Scientist: Our target is 3-dehydroquinate dehydratase from Verrucomicrobiales: MSRLPFIFPNPATLIVGSFGDLDSIIQSTPASLAEQCDLVEIRLDLYHKEIARTGPALWHHLLPFPILFTARRHSEGSPYDLNLRDRMALLKTALPDATMIDIEAISTSEMSGLISEIISEKIPWIASYHDFQQLPSRQKLLTHAEIAREAGATAFKVAARLQTMDDLTELAHFQMSDPGIPLSTMGMGVLAPVSRLLCAQAGSVLNYGFIGEKSTAPGQWSARQLRESIRSLNPYR

The starting design is a 70-residue minibinder: DDDDESDEILRLLFEVFLAMLRRFKDDPEFLRRFFSRNPNLFPLMAHLFPRFGDDDDEEEDYRAFLALFP

A model of the two together, with the target as the first chain:
């Protein structure tokens, strides 16, 4: 299937609904998702056992709603220690149905063949970076943004644990820098929800909220709440 | 109820925007770029200051904010 070249909307405020559990994937429909978000993320690593049994049937009912597929590596937050080969296999299984793909910036050289395939298919892809301990230095963020740009990524994504309000304002400041690639930034921890508003105002191209009936942490925002909150800052409310 | 939840979100927005103003007070061009990304943001912040501002230091912040867009 030939896809049109992807261009982030202007302003770029796409809402990504991330599934927190298997039941949310099974119970959702394209219509119910359209009420909450612009695309959904399926963490292939979280459902690798189910995918081994069913293949793409797990998400087929959600099509043609846009899906971003991620096979998160263990060192960047997966509870499963899937090796490179297994993560690449999961992504290849999802590739025919993908609107977008996430690959960690540190995996780009090891996955260069798969990335060449993704680019040739004109599938947008996100080079991602996660720090669960702190906000990395600005220079470290810029270095990873350069890795993403050199690998041909469509955007560079940063999720970082914010310890202070100063960290939050610095993250928004980074979001407004121009490293030569579109940026998606978000905070983790107690400042995570407010960071999503601040980073969206600062121009974050992908803004993540959960899909499901229940939050599992205090202050965690659903995709629906996130979209409505960002819209309150937009003239089309 | 829904009105109380809206006030909490608006107060959070005010506090975050105030933190931006204070942290980058010596870089008004950055602040101008930040607050001008959405045409509703300046009116929103101008609305939030009287509603949630509550001391003399915040009055100085308000004057600095207004000076970004003369």
């Amino acid at each position: 299937m030939s896809r049109l070249p992807f261009i982030f909307p202007n302003p770029a405020t796409l809402i990504v609904g991330s599934f927190g559990d298997l039941d949310s994937i099974i119970q959702s429909t394209p219509a119910s998702l359209a009420e909450q978000c612009d695309l959904v993320e399926i963490r292939l690593d979280l459902y690798h056992k189910e995918i081994a049994r069913t293949g793409p049937a797990l998400w087929h009912h959600l099509l043609p709603f846009p899906i971003l597929f991620t096979a998160r590596r263990h060192s960047e937050g997966s509870p499963y220690d899937l090796n490179l080969r297994d993560r690449m296999a999961l992504l290849k299984t999802a590739l025919p149905d993908a609107t977008m793909i996430d690959i960690e910036a540190i995996s780009t050289s090891e996955m260069s063949g798969l990335i060449s395939e993704i680019i040739s298919e004109k599938i947008p892809w996100i080079a991602s970076y996660h720090d669960f301990q702190q906000l990395p230095s600005r220079q470290k963020l810029l270095t990873h943004a350069e890795i993403a740009r050199e690998a041909g990524a469509t955007a560079f994504k940063v999720a970082a644990r914010l310890q202070t309000m100063d960290d939050l304002t610095e993250l928004a400041h980074f979001q407004m820098s121009d490293p030569g690639i579109p940026l998606s930034t978000m905070g983790m921890g107690v400042l995570a929800p407010v960071s999503r508003l601040l980073c969206a105002q600062a121009g974050s191209v992908l803004n993540y909220g959960f899909i499901g009936e229940k939050s599992t942490a205090p202050g965690q925002w659903s995709a629906r709440q996130l979209r409505e909150s960002i819209r309150s800052l937009n003239p089309y409310r | 109820d829904d009105d109380d939840e809206s006030d909490e979100i608006l107060r959070l927005l005010f506090e975050v925007f105030l933190a931006m103003l204070r942290r980058f007070k010596d870089d008004p061009e950055f602040l101008r770029r930040f607050f001008s990304r959405n045409p509703n943001l300046f009116p929103l912040m101008a609305h939030l200051f009287p509603r949630f501002g509550d001391d003399d230091d915040e009055e100085e912040d308000y004057r600095a904010f207004l000076a970004l867009f003369p």

Where does it sit?

Colleague: Its three helices meet a mostly helical patch of the target, with hydrophobic M165, M176, V194, L197, L198 and L233 alongside polar Q201 and acidic D166 and E170. All structures and outcomes here are computed, not measured.

Scientist: The first step is F30W+R37L, in binder helix 2. F30 lies against target H173 and M176, while R37 touches M176 and hydrogen-bonds to the backbone of Q201 and A202. What happens to binding?

Colleague: It is predicted to deteriorate sharply, with no reliable placement of the binder. Leucine cannot make arginine's side-chain hydrogen bonds and tryptophan may be too bulky, but either edit could be responsible.

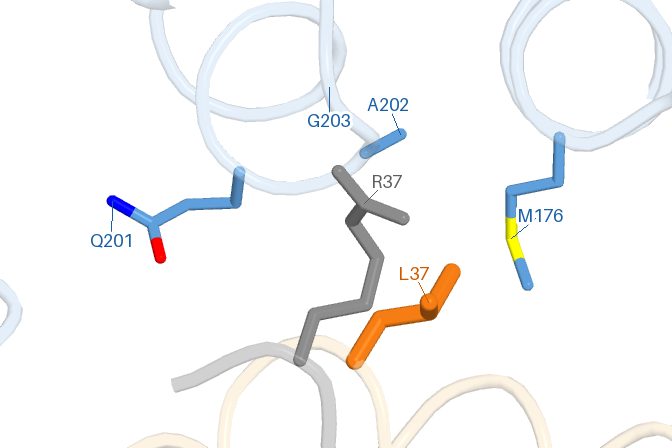
R37L near target M176, Q201, A202 and G203, with the old side chain gray, the new one orange and target residues blue. Dashes in these pictures mark polar contacts in a single prediction; the text counts only contacts that most of the models share.

Scientist: Binder A19, in helix 1, touches target M165. With A19E, does the binder hold on any differently?

Colleague: Yes, it is expected to lose hold. Glutamate touches target M165 and T169 but sits close to D166, so like charges probably repel.

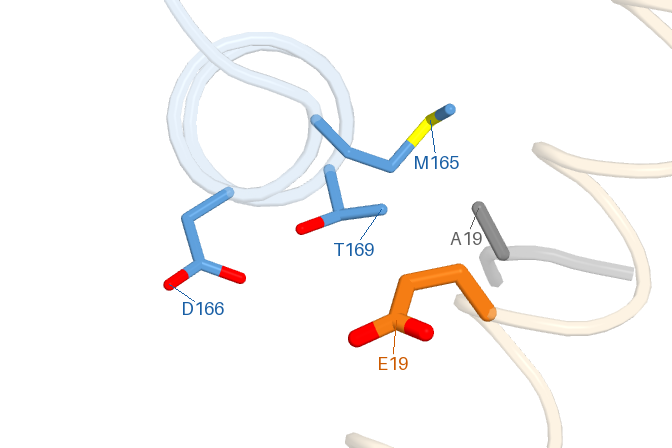
A19E beside target M165, D166 and T169.

Scientist: Binder R23, in helix 1, hydrogen-bonds to target T169 and forms a salt bridge with E170. Does R23Y leave affinity intact?

Colleague: No, predicted affinity drops steeply, and no trustworthy pose emerges. Losing the positive charge beside an acidic patch is a likely cause.

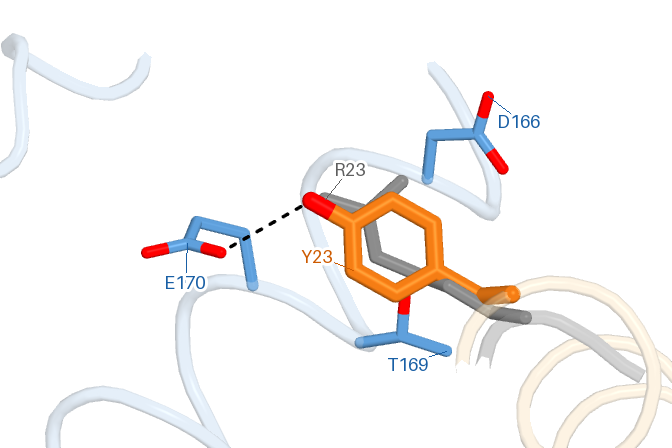
R23Y with target D166, T169 and E170.

Scientist: Binder L41, in helix 3, rests on target Q201. Is L41A a downgrade?

Colleague: No, it is modelled as a lateral move, so leucine stays. Alanine only grazes target Q201, but binder F17 now reaches that residue and may compensate.

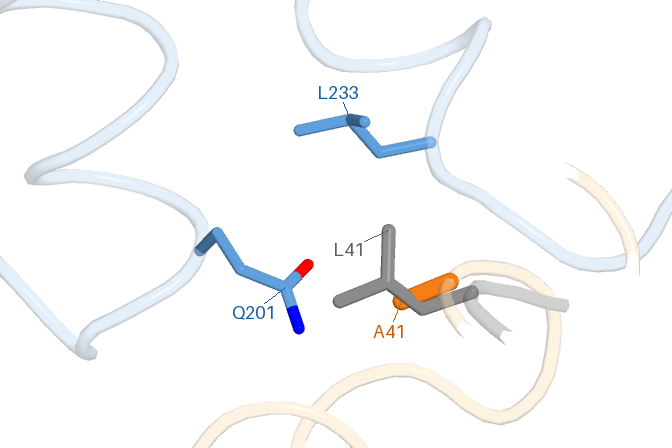
L41A near target Q201 and L233.

Scientist: Binder R33, in helix 2, lies against target M176. Is R33I predicted to be an improvement?

Colleague: No, a large setback, with the binding pose uncertain. Perhaps short, branched isoleucine cannot cover the methionine as arginine's long chain does.

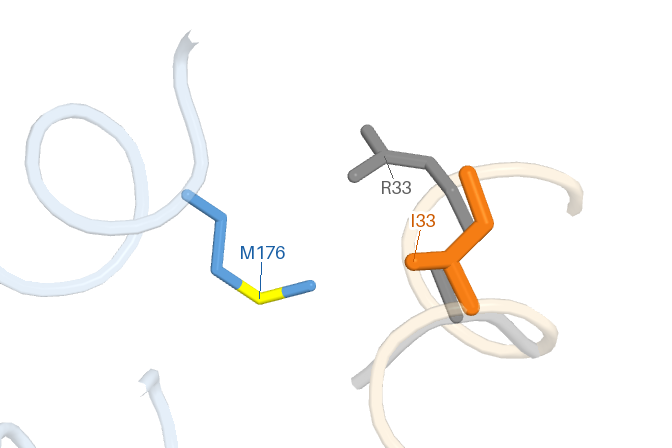
R33I by target M176, with the designs superimposed.

Scientist: Binder L13, in helix 1, touches target L197. F34, in helix 2, meets target M176, L198 and Q201, with a backbone hydrogen bond to the last. Does L13V+F34I favor or disfavor binding?

Colleague: It strongly disfavors predicted binding, leaving no dependable pose. Both replacements are smaller and beta-branched, which could loosen packing or strain the helices, though their effects cannot be separated.

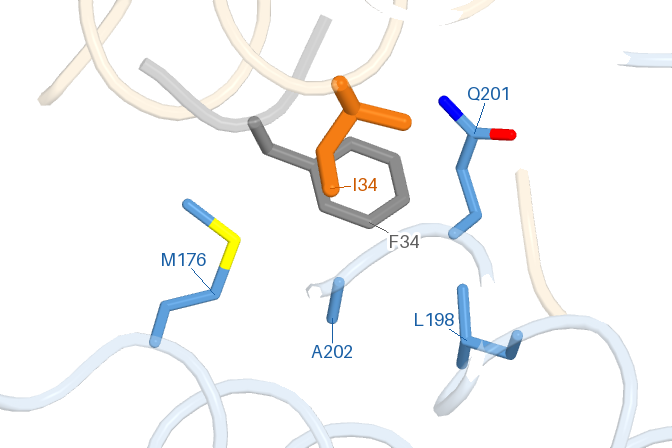
F34I among target M176, L198, Q201 and A202.

Scientist: Binder E5, in a loop near the N-terminus, just brushes target Q225. What happens with E5I?

Colleague: Predicted binding improves, and this becomes the working design. Isoleucine settles against target S229 and S232. Binder P39 gains contacts with target Q201, L233 and N234, while binder M20 leaves A172. A nonpolar side chain probably lies on this surface more readily than a charged one.

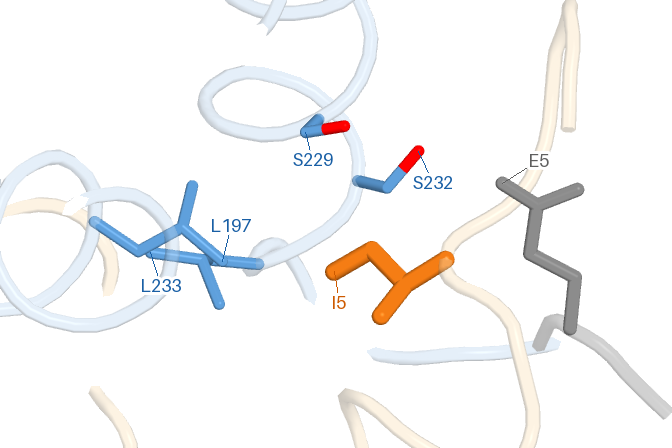
E5I near target L197, S229, S232 and L233, with the designs superimposed.

Scientist: If I5V shortens that isoleucine on target S229 and S232, does the hold change?

Colleague: Not really; the modelled hold is the same, and isoleucine stays. Valine touches target S229 and L233, suggesting that either branched hydrophobic residue suits this spot.

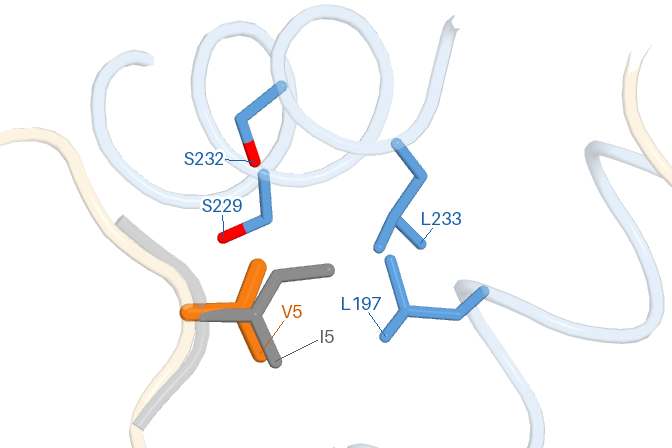
I5V near target L197, S229, S232 and L233.

Scientist: Binder F30 still touches target H173 and M176, and R37 meets M176, Q201 and A202, hydrogen-bonding to the Q201 backbone. Does F30L+R37K leave affinity intact?

Colleague: No, computed affinity falls heavily, without a convincing pose. Keeping the charge is not enough in this pair; the aromatic ring, arginine's guanidinium group or both may matter.

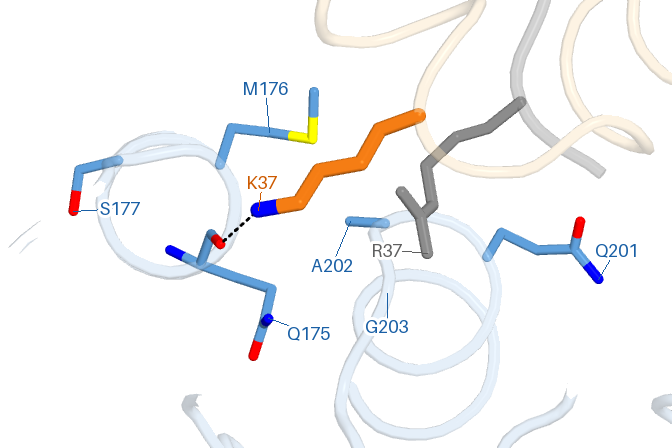
R37K with target M176, Q201, A202 and their neighbors.

Scientist: In binder helix 1, E15 grazes target M165, and V16 nestles against M165, L168 and L198. Is E15Q+V16D a downgrade?

Colleague: Yes, a severe predicted downgrade, and the binder cannot be placed reliably. Burying aspartate among hydrophobic residues is the likeliest problem, although that edit is not isolated.

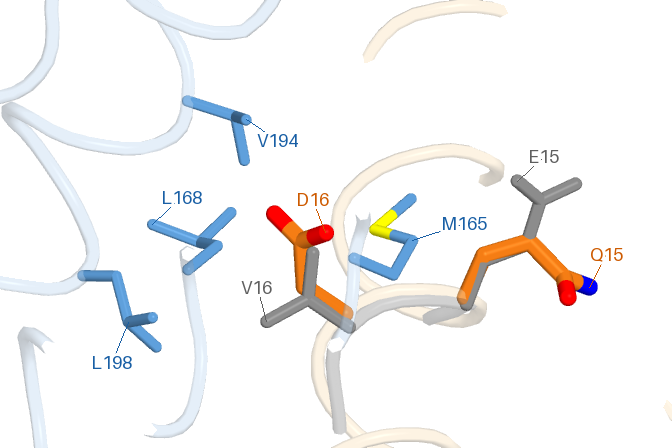
E15Q+V16D by target M165, L168, V194 and L198, with the designs superimposed.

Scientist: In the same helix, L12 touches target V194, and F24 touches T169 and H173. Is L12F+F24H predicted to improve on the working design?

Colleague: No, it falls far behind, with no clear pose. Phenylalanine might crowd target V194, or the more polar histidine might pack poorly.

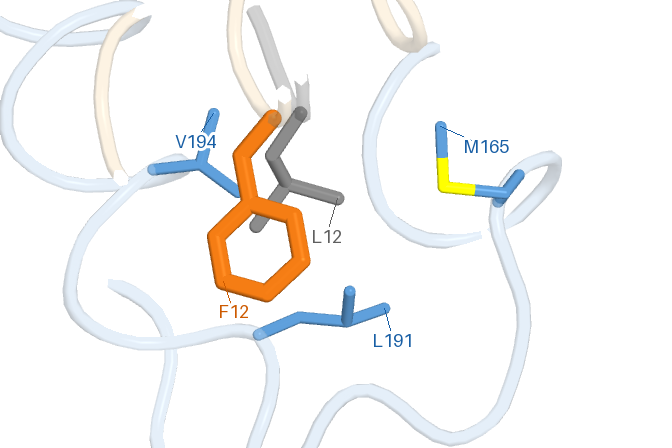
L12F near target M165, L191 and V194.

Scientist: Binder E15 hardly reaches target M165, and L44, in helix 3, skims L233. How does E15G+L44A bear on binding?

Colleague: It disfavors binding in the prediction. Neither new residue keeps a stable target contact, and contacts shift elsewhere. Glycine may destabilize helix 1, or alanine may weaken the binder's own packing.

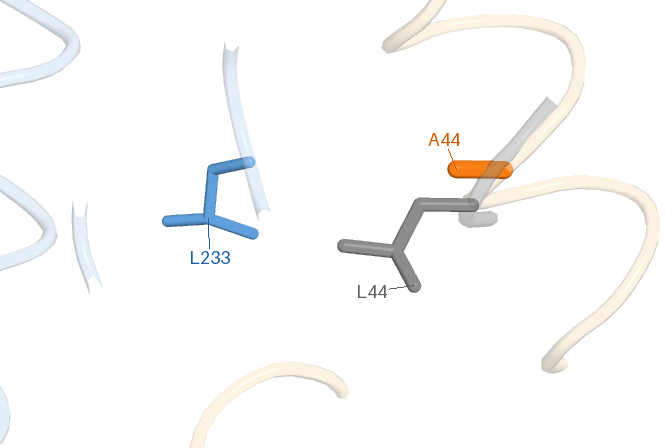
L44A beside target L233.

Scientist: Binder F24 rests on target T169 and H173. What happens with F24Y?

Colleague: Binding is expected to stay level, so phenylalanine remains. Tyrosine keeps both contacts and hydrogen-bonds to target E170. The cost of stripping water from those groups may cancel the gain.

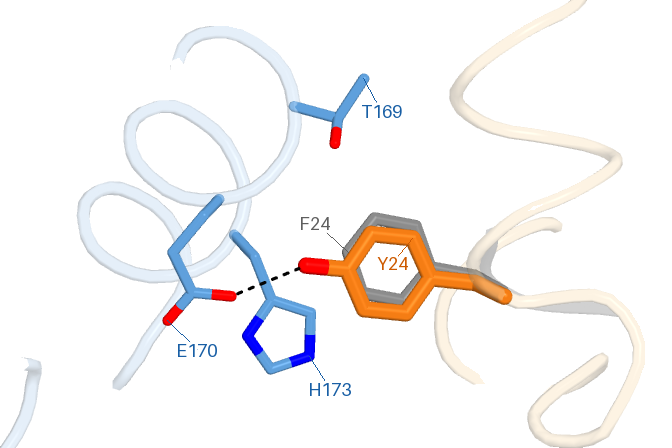
F24Y with target T169, E170 and H173.

Scientist: Binder V16 contacts target M165, L168 and L198, while N40, in helix 3, brushes L233. Does V16A+N40A change the hold?

Colleague: Yes, it is predicted to hold better and becomes the working design. A16 touches target L198, and A40 has no persistent contact. Binder L13 gains target L233 and M20 regains A172, while P39 loses its recent contacts. Smaller side chains may let the helices settle differently, but neither edit earns the credit alone.

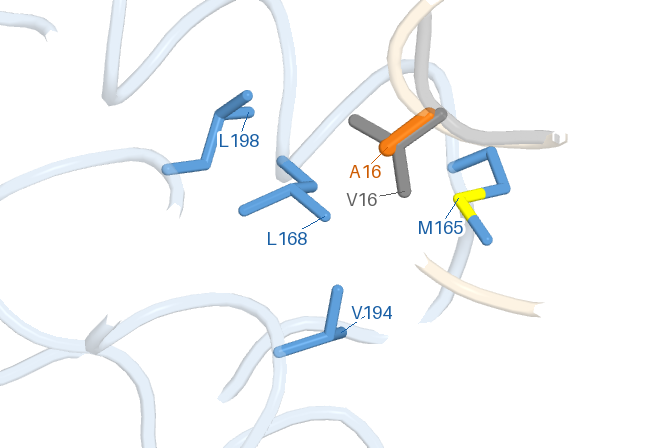
V16A among target M165, L168, V194 and L198.

Scientist: Binder I9, in helix 1, touches target W221, and R23 pairs with E170. Does I9L+R23K leave affinity intact?

Colleague: Yes, predicted affinity is intact, though the pair is not carried forward. Leucine touches target P193, V194, L197 and W221, while lysine forms a salt bridge with D166 and lies against E170. Both edits preserve the side chain's character, which may explain the tie.

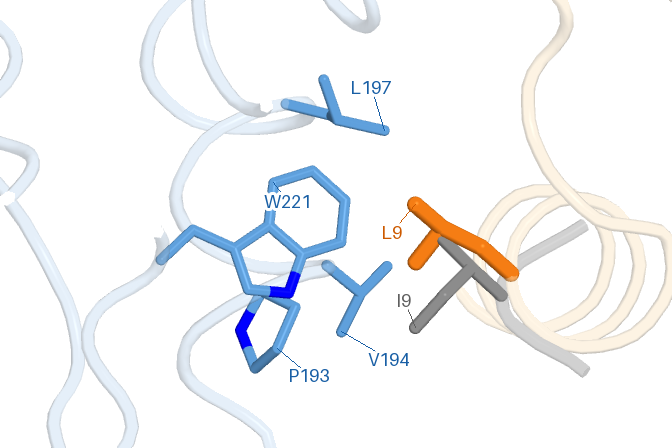
I9L near target P193, V194, L197 and W221.

Scientist: Binder E15 still grazes target M165, and H47, in helix 3, has no lasting target contact. Is E15K+H47E a downgrade?

Colleague: No, a predicted upgrade, and both edits are kept. K15 only brushes target M165 and E47 makes no stable contact, although binder I5 gains target L197. The edited residues' contacts do not explain the result.

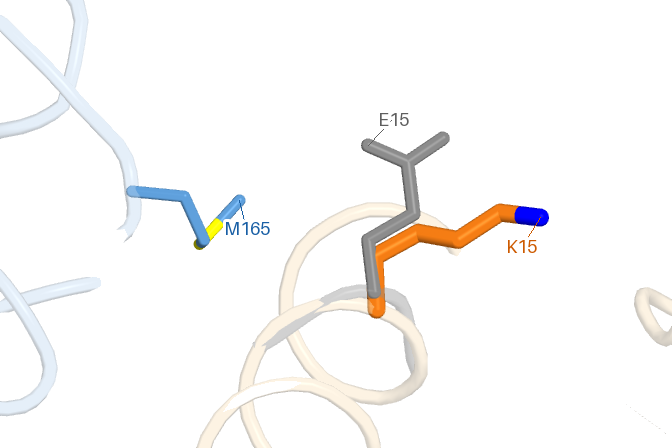
E15K beside target M165.

Scientist: Which design is best overall?

Colleague: The one carrying E5I+E15K+V16A+N40A+H47E, which has a confidently modelled interface and is predicted to bind far better than the start: DDDDISDEILRLLFKAFLAMLRRFKDDPEFLRRFFSRNPALFPLMAELFPRFGDDDDEEEDYRAFLALFP

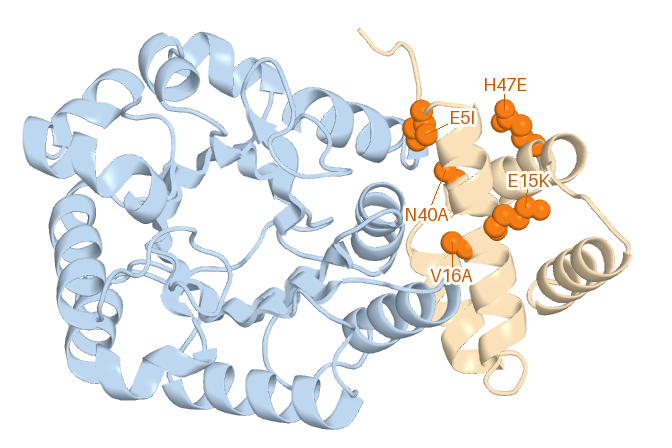
The whole final complex, with the target pale blue, the binder pale orange and side chains that differ from the start as orange spheres.

Scientist: So what does this target want from a binder?

Colleague: The predictions favor hydrophobic cover for target V194, L197, L198 and L233, supplied by binder L12, L13, A16, F17 and F34, with isoleucine or valine at position 5. Position 16 suits a small nonpolar residue. Position 23 favors a positive charge facing target D166 and E170, and position 24 takes phenylalanine or tyrosine against T169 and H173.

They also favor keeping binder F30, R33, F34 and R37 around target M176, with R37 hydrogen-bonding to the Q201 backbone. Every step altering that group fares far worse, though only R33 is changed alone. The predictions argue against acidic residues at binder position 19 and probably 16, and against assuming that an extra hydrogen bond or wider contact will improve predicted binding.